The target was the molybdopterin synthase sulfur carrier subunit from Gammaproteobacteria.

Target sequence: MACIKFFASLREQLKCAEMEIHIPSNADVTWLIEHLVSQHSDWQEALQRKDLLVAVNQTLCSKQAPISNTDEIALFPPVTGG

Starting antibody Fv, numbered sequentially along each chain: VH: QVQLTESGPGLVAPSQSLSITCTVSGFSIEDSYLHWVRQPPGKGLEWLVVILNEGITSYNSALKSRLSISKDNSKSQVFLKMNSLQTDDTAMYYCARAEDDVYWGQGTTLTVSS VL: DIELTQSPATLSVTPGDSVSLSCRASQSIDDSLHWYQQKSHESPRLLIKYVSQLMSGIPSRFSGSGSGTDFTLSINSVETEDFGMYFCQQDHGDHVTFGGGTKLEIK

Computed backbone of the complex, before any changes:
């Protein structure tokens, strides 16, 4: 089970600070976001922003980054302009 | 009210290290995005670094090998360190909070000279 | 790295003129483009975020447009208080870059 964390204003918008998700083989961050929205349709506006930031194991990366069940994945609002 | 105040040594010799501090009030640095931006005299703005939640950082690619950022939540302070200073590191150094609203400090001047 | 190229480097105008400042990105940044004004001896001031969203307190004579790689800041009927430097800034991803700036000066 991967650990998913939500930070800053995202934590309050979702009313969720963290959760655990099973990651299938060959999944990426894009899959994770789509999966979360499929399970929580009220999260779509917050999570499907083009400017959402992602970190995998405390390293910022693209939404095409591969993920696994050993990862910690963090989601953030934009760094500026927010 | 939100305030950011930069402080630093003012004058430093080449090859030495810089340490500058951003002291904040009116918000928690734990839950905030903090940036360092510099501006050489008569020139444009150059972004240096951001520190996010849990100490996640992103650095300007050209300067990454010489920069580090850290924070002390109990003192409401963010620190920038830059090694191997050169005369072209002479600039105004700003800290900024950028989230829903954008706040800049007044800046602190660094001169790198013999 | 995403480069932002601003043009022209300098605009000399008479108060009352309308002007457009250009910012071009080296790759698509969608709408992650923001505009700052900086007057002498002051910290930068955010004018517009996300291409066209005026910040509170910014006069309506300022407007922004564009998408992808080409962006424009427009000032209808320049006032004397508008002279200074203008920078575009992007945050498409985890790195921030600024354009080189356009100086707006009195003719």
């Amino acid at each position: 089970m991967a650990c998913i964390k939500f930070f800053a204003s995202l934590r309050e918008q979702l009313k969720c600070a963290e959760m655990e998700i099973h990651i299938p083989s060959n999944a990426d961050v894009t899959w994770l976001i789509e999966h979360l929205v499929s399970q929580h349709s009220d999260w779509q506006e917050a999570l499907q922003r083009k400017d959402l930031l992602v970190a995998v194991n405390q390293t910022l990366c693209s939404k095409q980054a591969p993920i696994s069940n050993t990862d910690e994945i963090a989601l953030f609002p934009p760094v500026t302009g927010g | 009210q939100v305030q950011l105040t930069e402080s630093g040594p003012g004058l430093v010799a080449p090859s030495q290290s810089l340490s500058i501090t951003c002291t904040v009030s009116g918000f928690s640095i734990e839950d905030s995005y903090l940036h360092w931006v510099r501006q050489p005299p008569g020139k444009g703005l150059e972004w240096l670094v951001v520190i996010l939640n849990e100490g996640i950082t992103s650095y300007n690619s050209a300067l990454k090998s010489r920069l580090s950022i850290s924070k002390d939540n109990s003192k409401s302070q963010v620190f920038l360190k830059m090694n191997s200073l050169q005369t072209d590191d002479t600039a105004m150094y700003y800290c900024a909070r950028a989230e829903d609203d954008v706040y800049w400090g007044q800046g602190t001047t660094l001169t790198v000279s013999s | 790295d995403i480069e932002l190229t601003q043009s022209p480097a300098t605009l000399s105008v008479t108060p009352g003129d309308s002007v457009s400042l250009s910012c071009r990105a080296s790759q698509s940044i969608d709408d992650s483009l923001h505009w700052y004004q900086q007057k002498s001896h002051e910290s930068p001031r955010l004018l517009i975020k996300y291409v066209s969203q005026l910040m509170s307190g910014i006069p309506s004579r300022f407007s922004g447009s564009g998408s992808g790689t080409d962006f424009t800041l427009s000032i209808n009927s320049v006032e004397t208080e508008d002279f200074g430097m203008y920078f575009c800034q992007q945050d498409h991803g985890d790195h921030v870059t600024f354009g080189g700036g356009t100086k707006l000066e009195i003719k």

All structures and effects on binding were computed rather than measured, and may not hold in an experiment.

## Mutant 1: VL D91S

VL D91S was predicted to leave binding essentially unchanged. In the starting design, this CDR-L3 aspartate lay against target T80 and hydrogen-bonded to its backbone and side chain. Serine bonded to the backbone of target V79 instead, while VL H34 came into contact with target T80. One set of interactions with the target's C-terminal tail apparently compensated for the other. The starting design remained the current lead.

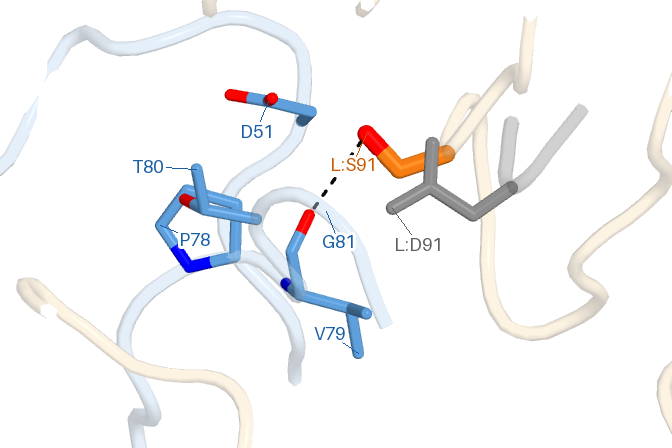
VL D91S beside target D51 and P78 to G81, with the old side chain in gray, the new one in orange and target residues in blue. In every panel, a dashed line is a polar contact in that particular model; the text follows the consensus of the predictions, so the two can differ.

## Mutant 2: VH S58E, VL Y50R

Together, VH S58E and VL Y50R were predicted to impair binding severely. VH S58 in CDR-H2 had only grazed target L60, and VL Y50 in CDR-L2 had rested on target G81. The mutant could not be placed reliably on the target, so its contacts offered no explanation. A long, charged side chain may have fitted poorly at either site, and neither substitution was kept.

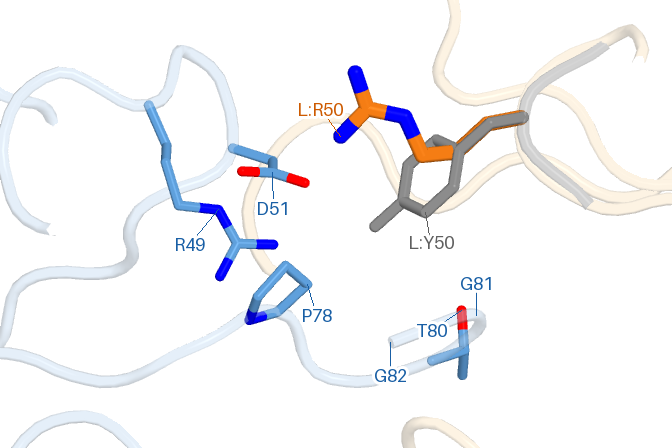
VL Y50R, superimposed on the earlier design's pose, near target R49, D51 and T80 to G82.

## Mutant 3: VH E54D, VL D94A, VL V96L

Predicted affinity was about the same with VH E54D, VL D94A and VL V96L. The shorter acid at VH 54 in CDR-H2 gave up a salt bridge to target K5 but hydrogen-bonded to target Q58 and met target F76. In CDR-L3, alanine largely withdrew from target L60, whereas leucine made firmer contact with target V79. Gains and losses may have balanced, and the current lead did not change.

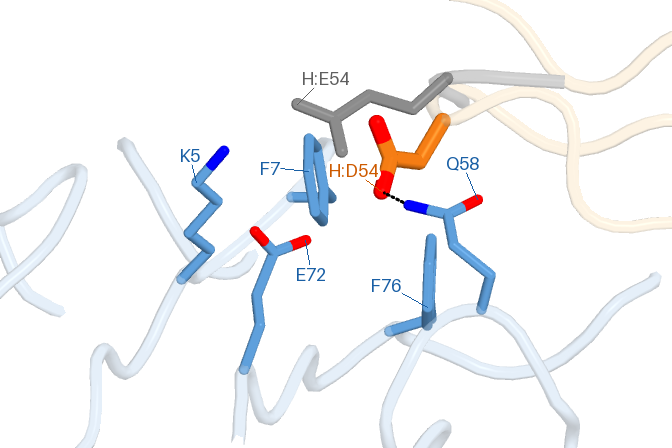
VH E54D among target K5, F7, Q58, E72 and F76.

## Mutant 4: VH A98T

The VH A98T mutant was predicted to bind more tightly. Threonine at this CDR-H3 position preserved alanine's contact with target T80 and added a hydrogen bond to the backbone of target V79. Its neighbor VH E99 also gained contacts with target A8 and P77 and a hydrogen bond to target S9. A small hydroxyl-bearing side chain probably suited the accessible backbone of the tail. This mutant became the current lead.

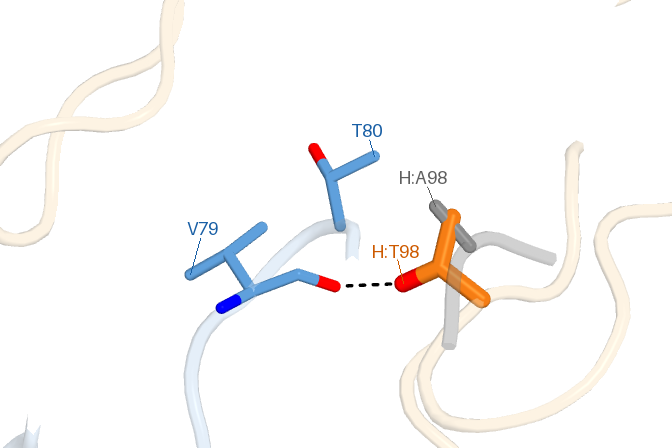
VH A98T next to target V79 and T80.

## Mutant 5: VH N53T, VH D100Y

The pair VH N53T and VH D100Y came out ahead in the prediction. VH D100 in CDR-H3 had scarcely reached the target's tail, whereas tyrosine lay against target A8, S9 and E12 and hydrogen-bonded to that glutamate. In CDR-H2, threonine loosened the contacts that VH N53 had made with target F7 and F76. The tyrosine was the likelier source of the gain, although it was not tested alone. Both substitutions were carried forward.

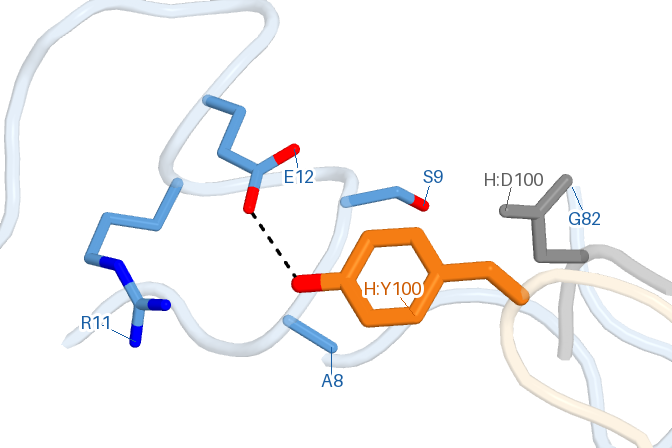
VH D100Y with target A8, S9, R11, E12 and G82.

## Mutant 6: VH Y33F, VH E99Y, VL D91S

Combining VH Y33F, VH E99Y and VL D91S gave much lower predicted affinity. Phenylalanine in CDR-H1 stayed against target P77 and V79 but lost the hydrogen bond to the proline's backbone. Tyrosine at VH 99 lacked the glutamate's hydrogen bonds to target S9 and G82, and serine at VL 91 lacked those to target T80. Since VL D91S had been tolerated in the starting design, a VH substitution or the cumulative loss of polar contacts was the more plausible cause. The set was discarded.

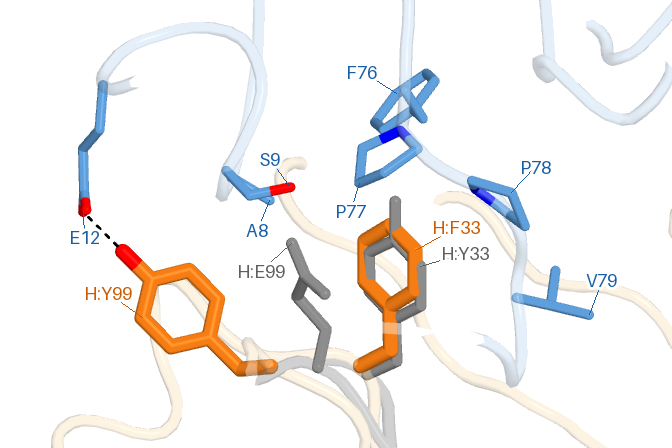
VH E99Y and VH Y33F near target A8, S9, E12 and F76 to V79.

## Mutant 7: VH Y33F

On its own, VH Y33F was predicted to be harmless. Removing the hydroxyl broke the hydrogen bond to the backbone of target P77, but the ring kept its contacts with target P77 and V79 and added target A8, F76 and P78. Broader nonpolar packing seemed to make up for the bond, which shifted suspicion for the previous result toward VH E99Y or a combined effect. The current lead retained tyrosine.

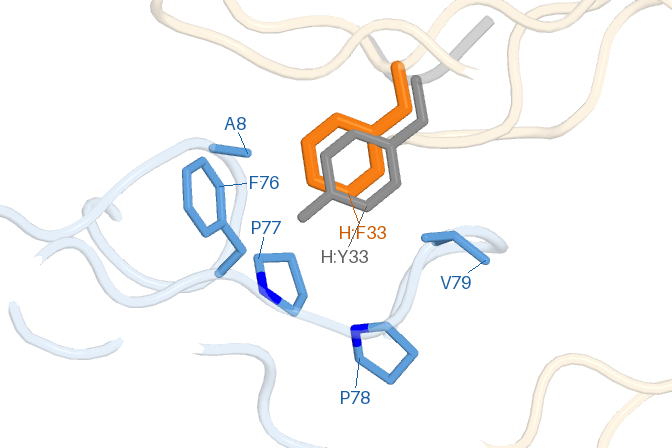
VH Y33F against target A8 and F76 to V79.

## Mutant 8: VH Y33T

VH Y33T was predicted to be very harmful. Threonine still touched target V79, but both the packing and the hydrogen bond with target P77 disappeared, and VL H34 lost contact with target T80. Set beside the phenylalanine result, this suggested that the position depended on the reach and flat surface of an aromatic ring far more than on a hydroxyl. The substitution was rejected.

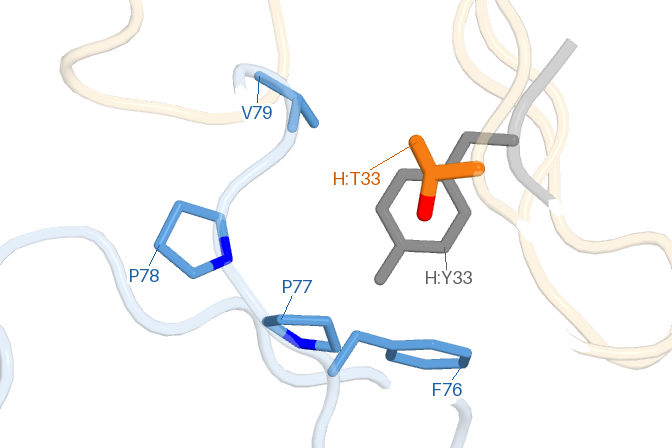
VH Y33T beside target F76, P77, P78 and V79.

## Mutant 9: VH D31E, VL D94G

With VH D31E and VL D94G, the design came out level with the current lead in the prediction. Glutamate preserved the salt bridge from CDR-H1 to target R11, so either length of acid appeared adequate. Glycine at VL 94 gave up contact with target L60 and only brushed target L53 and V79, at no evident net cost. Neither substitution was adopted.

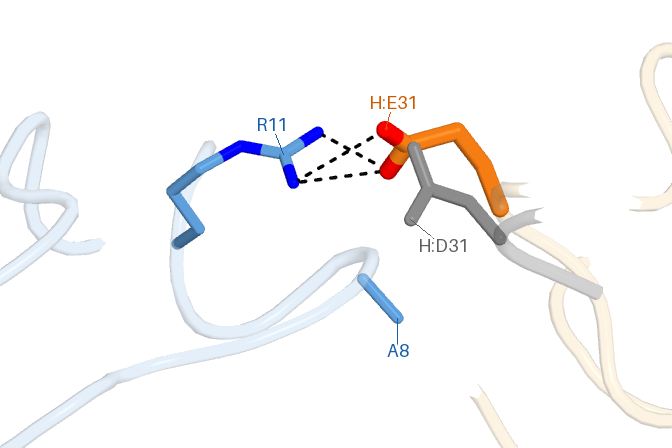
VH D31E with target A8 and R11.

## Mutant 10: VH L52I, VH Y100F, VL Y50F

The mutant carrying VH L52I, VH Y100F and VL Y50F was predicted to bind more weakly. Isoleucine in CDR-H2 kept contact with target F76 but lost target L60. VH F100 still covered target A8, S9 and E12 but could not hydrogen-bond to the glutamate, and VL F50 exchanged a hydrogen bond to target R49 for contact with target G81. Either missing hydroxyl or the altered branching could have been responsible, and all three substitutions were dropped.

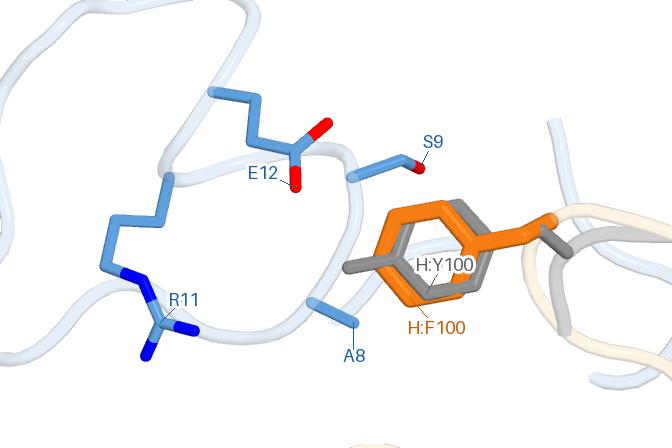
VH Y100F near target A8, S9, R11 and E12.

## Mutant 11: VH Y33V, VH I56L, VL D94F

VH Y33V, VH I56L and VL D94F together came out far behind in the prediction. In the current lead, VH Y33 engaged target P77 and V79, VH I56 in CDR-H2 sat on target Q58, L60 and F76, and VL D94 also met target L60. No dependable model of the mutant complex was obtained. Loss of the ring at VH 33 was a plausible cause, given the threonine result, but the other substitutions may have contributed. None was retained.

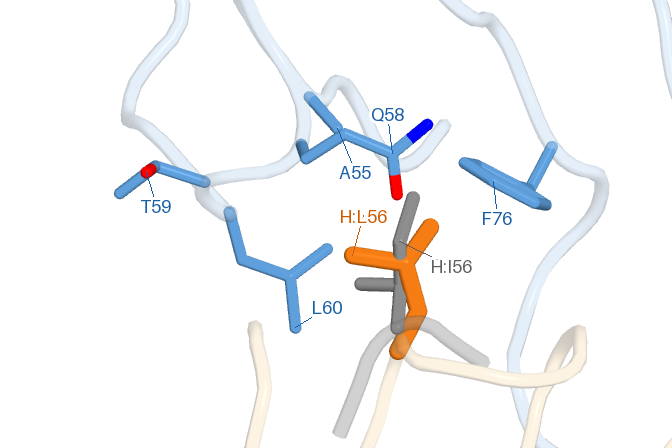
VH I56L with target A55, Q58, T59, L60 and F76.

## Mutant 12: VH G55K, VL H92L, VL G93T

Predicted affinity was higher with VH G55K, VL H92L and VL G93T. Two positions that had made no consistent contact now joined the interface: VH K55 in CDR-H2 lay against target Q58, and VL L92 in CDR-L3 against target K50 and D51. VL T93 remained as marginal as the glycine had been. Elsewhere, VH L52 reached target F7 and VH D31 bonded to the backbone of target A8. The added packing probably helped, though no single substitution could be credited. This mutant became the current lead.

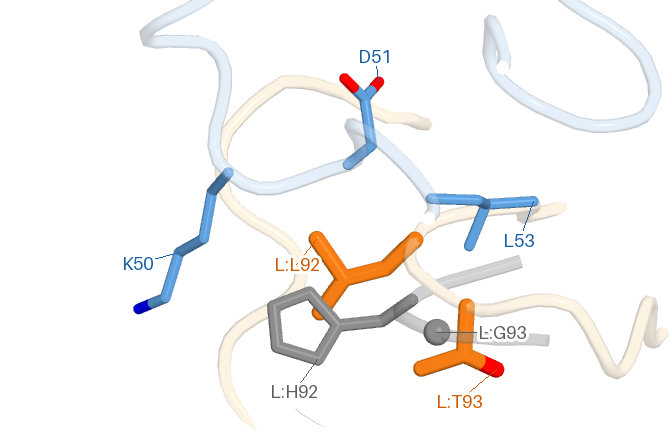
VL G93T and VL H92L beside target K50, D51 and L53.

## Mutant 13: VH D31G, VL S32R

Introducing VH D31G and VL S32R was predicted to impair binding. Glycine made a backbone hydrogen bond with target A8 but forfeited the salt bridge to target R11. In CDR-L1, arginine replaced serine's hydrogen bond to target D51 with one to the backbone of target V79, a residue from which VH H35 disengaged. The arginine thus formed no salt bridge with the aspartate that serine had contacted. The lost charge pair or the rearrangement around the tail may have caused the decline, and the current lead stood.

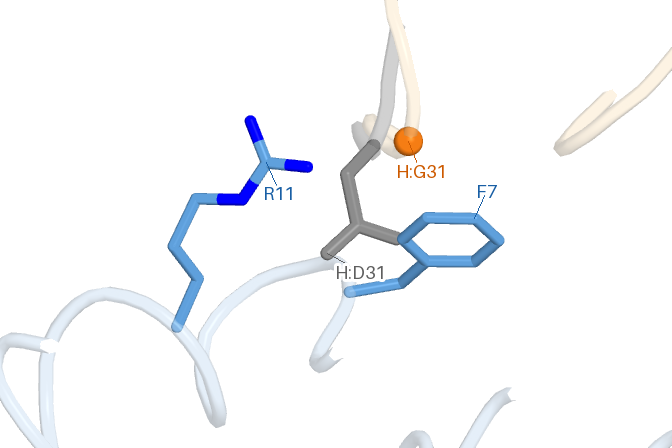
VH D31G near target F7 and R11, with the previous binder superimposed on the new pose.

## Mutant 14: VL V96T

The single substitution VL V96T lowered predicted affinity. Contact from this CDR-L3 position shifted from target T80 to V79. VH E99 also lost its backbone hydrogen bond with target T80, and VL H34 no longer touched target G81. Because threonine and valine are similar in size and shape, the result suggested that a polar group was unwelcome here and disturbed the seating of the tail. Valine was kept.

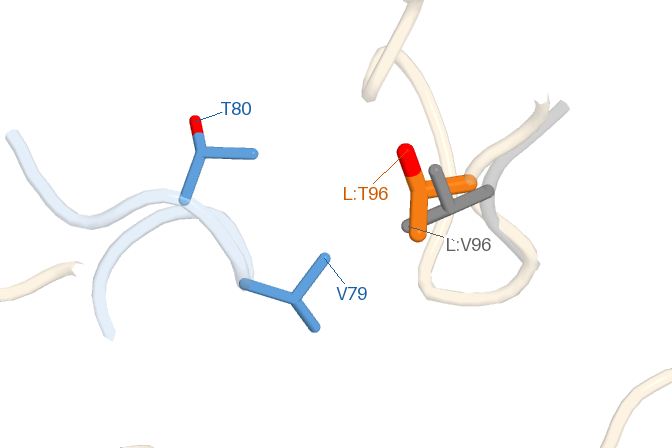
VL V96T next to target V79 and T80.

## Mutant 15: VH T57G, VH S58T, VL V96G

A mutant with VH T57G, VH S58T and VL V96G was predicted to bind far more weakly. The two CDR-H2 positions only skimmed target L60, both before and after. Glycine at VL 96 abandoned target T80, and hydrogen bonds from VH D31 and VH H35 to the target backbone were lost. Removing nonpolar bulk beside the tail was a likely cause, although the new glycines could also have loosened their loops. The set was not carried forward.

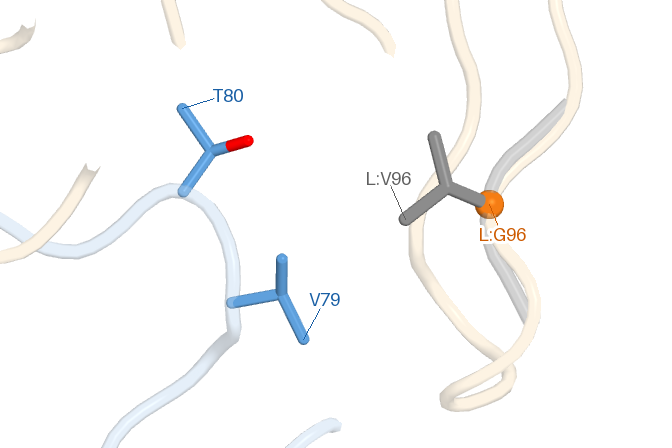
VL V96G with target V79 and T80.

## Mutant 16: VH D31G, VH Y100F, VL D30F

The combination of VH D31G, VH Y100F and VL D30F was predicted to be strongly harmful. VH 31 lost its salt bridge to target R11, and VH 100 its hydrogen bonds to target A8, S9 and E12. Phenylalanine in CDR-L1 settled on target K50, but the adjacent VL D31 lost a salt bridge to target R49. Each VH substitution had also appeared in an earlier unfavorable mutant, which suggested, without isolating either, that these polar contacts mattered. The current lead was unchanged.

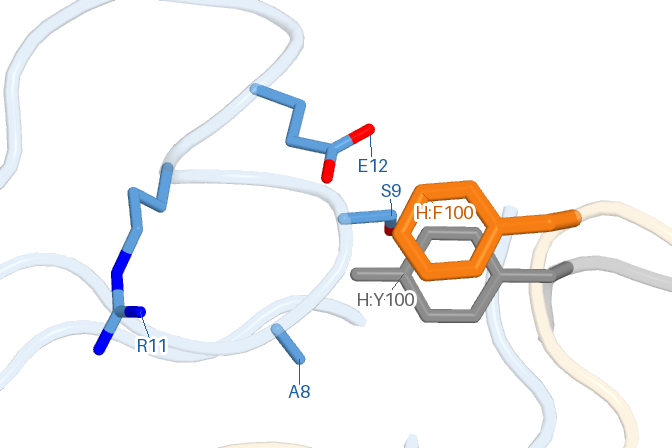
VH Y100F alongside target A8, S9, R11 and E12.

## Mutant 17: VH I56H, VL D94Y

Predicted affinity fell sharply with VH I56H and VL D94Y. Histidine held on to target F76 and reached target F7, but left target Q58 and L60. Tyrosine touched target L53 and L60 as the aspartate had, while VL D31 and VL S32 lost their polar links to target R49 and D51, respectively. A polar ring may have suited the largely hydrophobic patch at VH 56 poorly, or the bulky tyrosine may have displaced VL. Both substitutions were rejected.

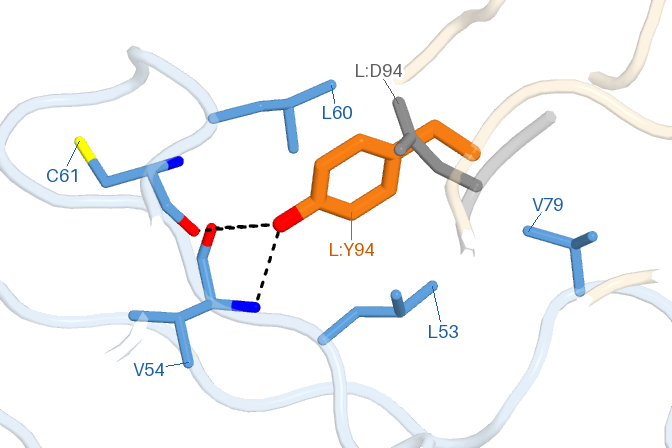
VL D94Y among target L53, V54, L60, C61 and V79.

## Mutant 18: VH I56V, VL D94A

VH I56V with VL D94A was predicted to improve binding. Valine retained the contacts with target Q58, L60 and F76 and added target A55, while alanine kept target L53 and released target L60. VH Y33 and VH T53 both gained contact with target F76, although VH D31 and VH H35 lost hydrogen bonds to the target backbone. The smaller side chains may have let the hydrophobic patch sit closer, but their effects were not separated. Both were retained.

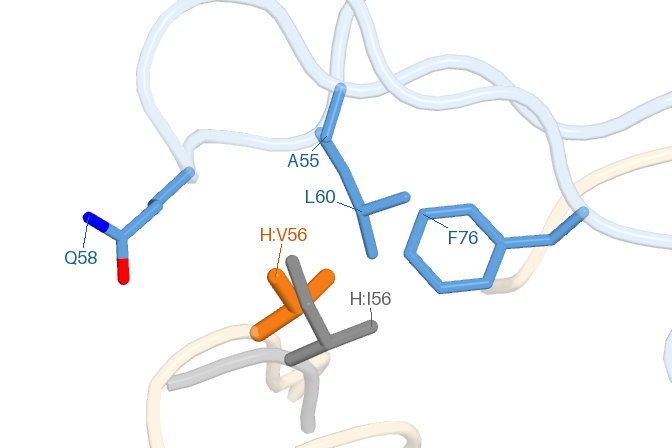
VH I56V against target A55, Q58, L60 and F76.

## The final design and the target's preferences

Mutant 18 was the best design overall, with a confidently modelled interface and much higher predicted affinity than the starting Fv. It carried N53T, G55K, I56V, A98T and D100Y in VH, and H92L, G93T and D94A in VL.

Final sequence: VH: QVQLTESGPGLVAPSQSLSITCTVSGFSIEDSYLHWVRQPPGKGLEWLVVILTEKVTSYNSALKSRLSISKDNSKSQVFLKMNSLQTDDTAMYYCARTEYDVYWGQGTTLTVSS VL: DIELTQSPATLSVTPGDSVSLSCRASQSIDDSLHWYQQKSHESPRLLIKYVSQLMSGIPSRFSGSGSGTDFTLSINSVETEDFGMYFCQQDLTAHVTFGGGTKLEIK

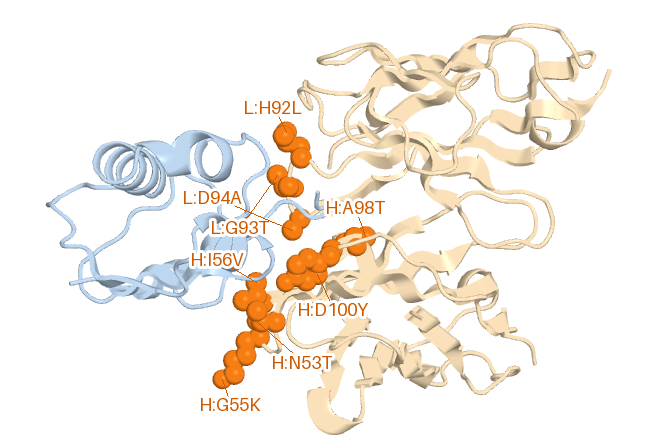
The final complex, with the target in pale blue, the binder in pale orange and side chains that differ from the start as orange spheres.

The predictions favored a binder that held the target's C-terminal tail through both packing and backbone hydrogen bonds. The clearest evidence, from single substitutions, supported an aromatic ring at VH 33 against target P77 and V79, threonine at VH 98 bonding to the backbone of target V79, and a nonpolar side chain at VL 96.

The remaining preferences were inferred from combined substitutions. Along target A8 to E12, the predictions favored an acid at VH 31 for target R11, glutamate at VH 99 for target S9, and tyrosine at VH 100 for target E12. Around target L60 and F76, they favored aliphatic residues, with leucine at VH 52 and a compact valine at VH 56. VH K55 and VL L92 extended the contact surface, a small residue suited VL 94, and VL S32 and VL Y50 supplied hydrogen bonds to the charged patch at target R49 and D51.

The predictions argued against removing the ring at VH 33 or placing threonine or glycine at VL 96. Less certainly, they disfavored rings at VH 56 or VL 94 and any loss of the polar groups that engaged target S9, R11 and E12.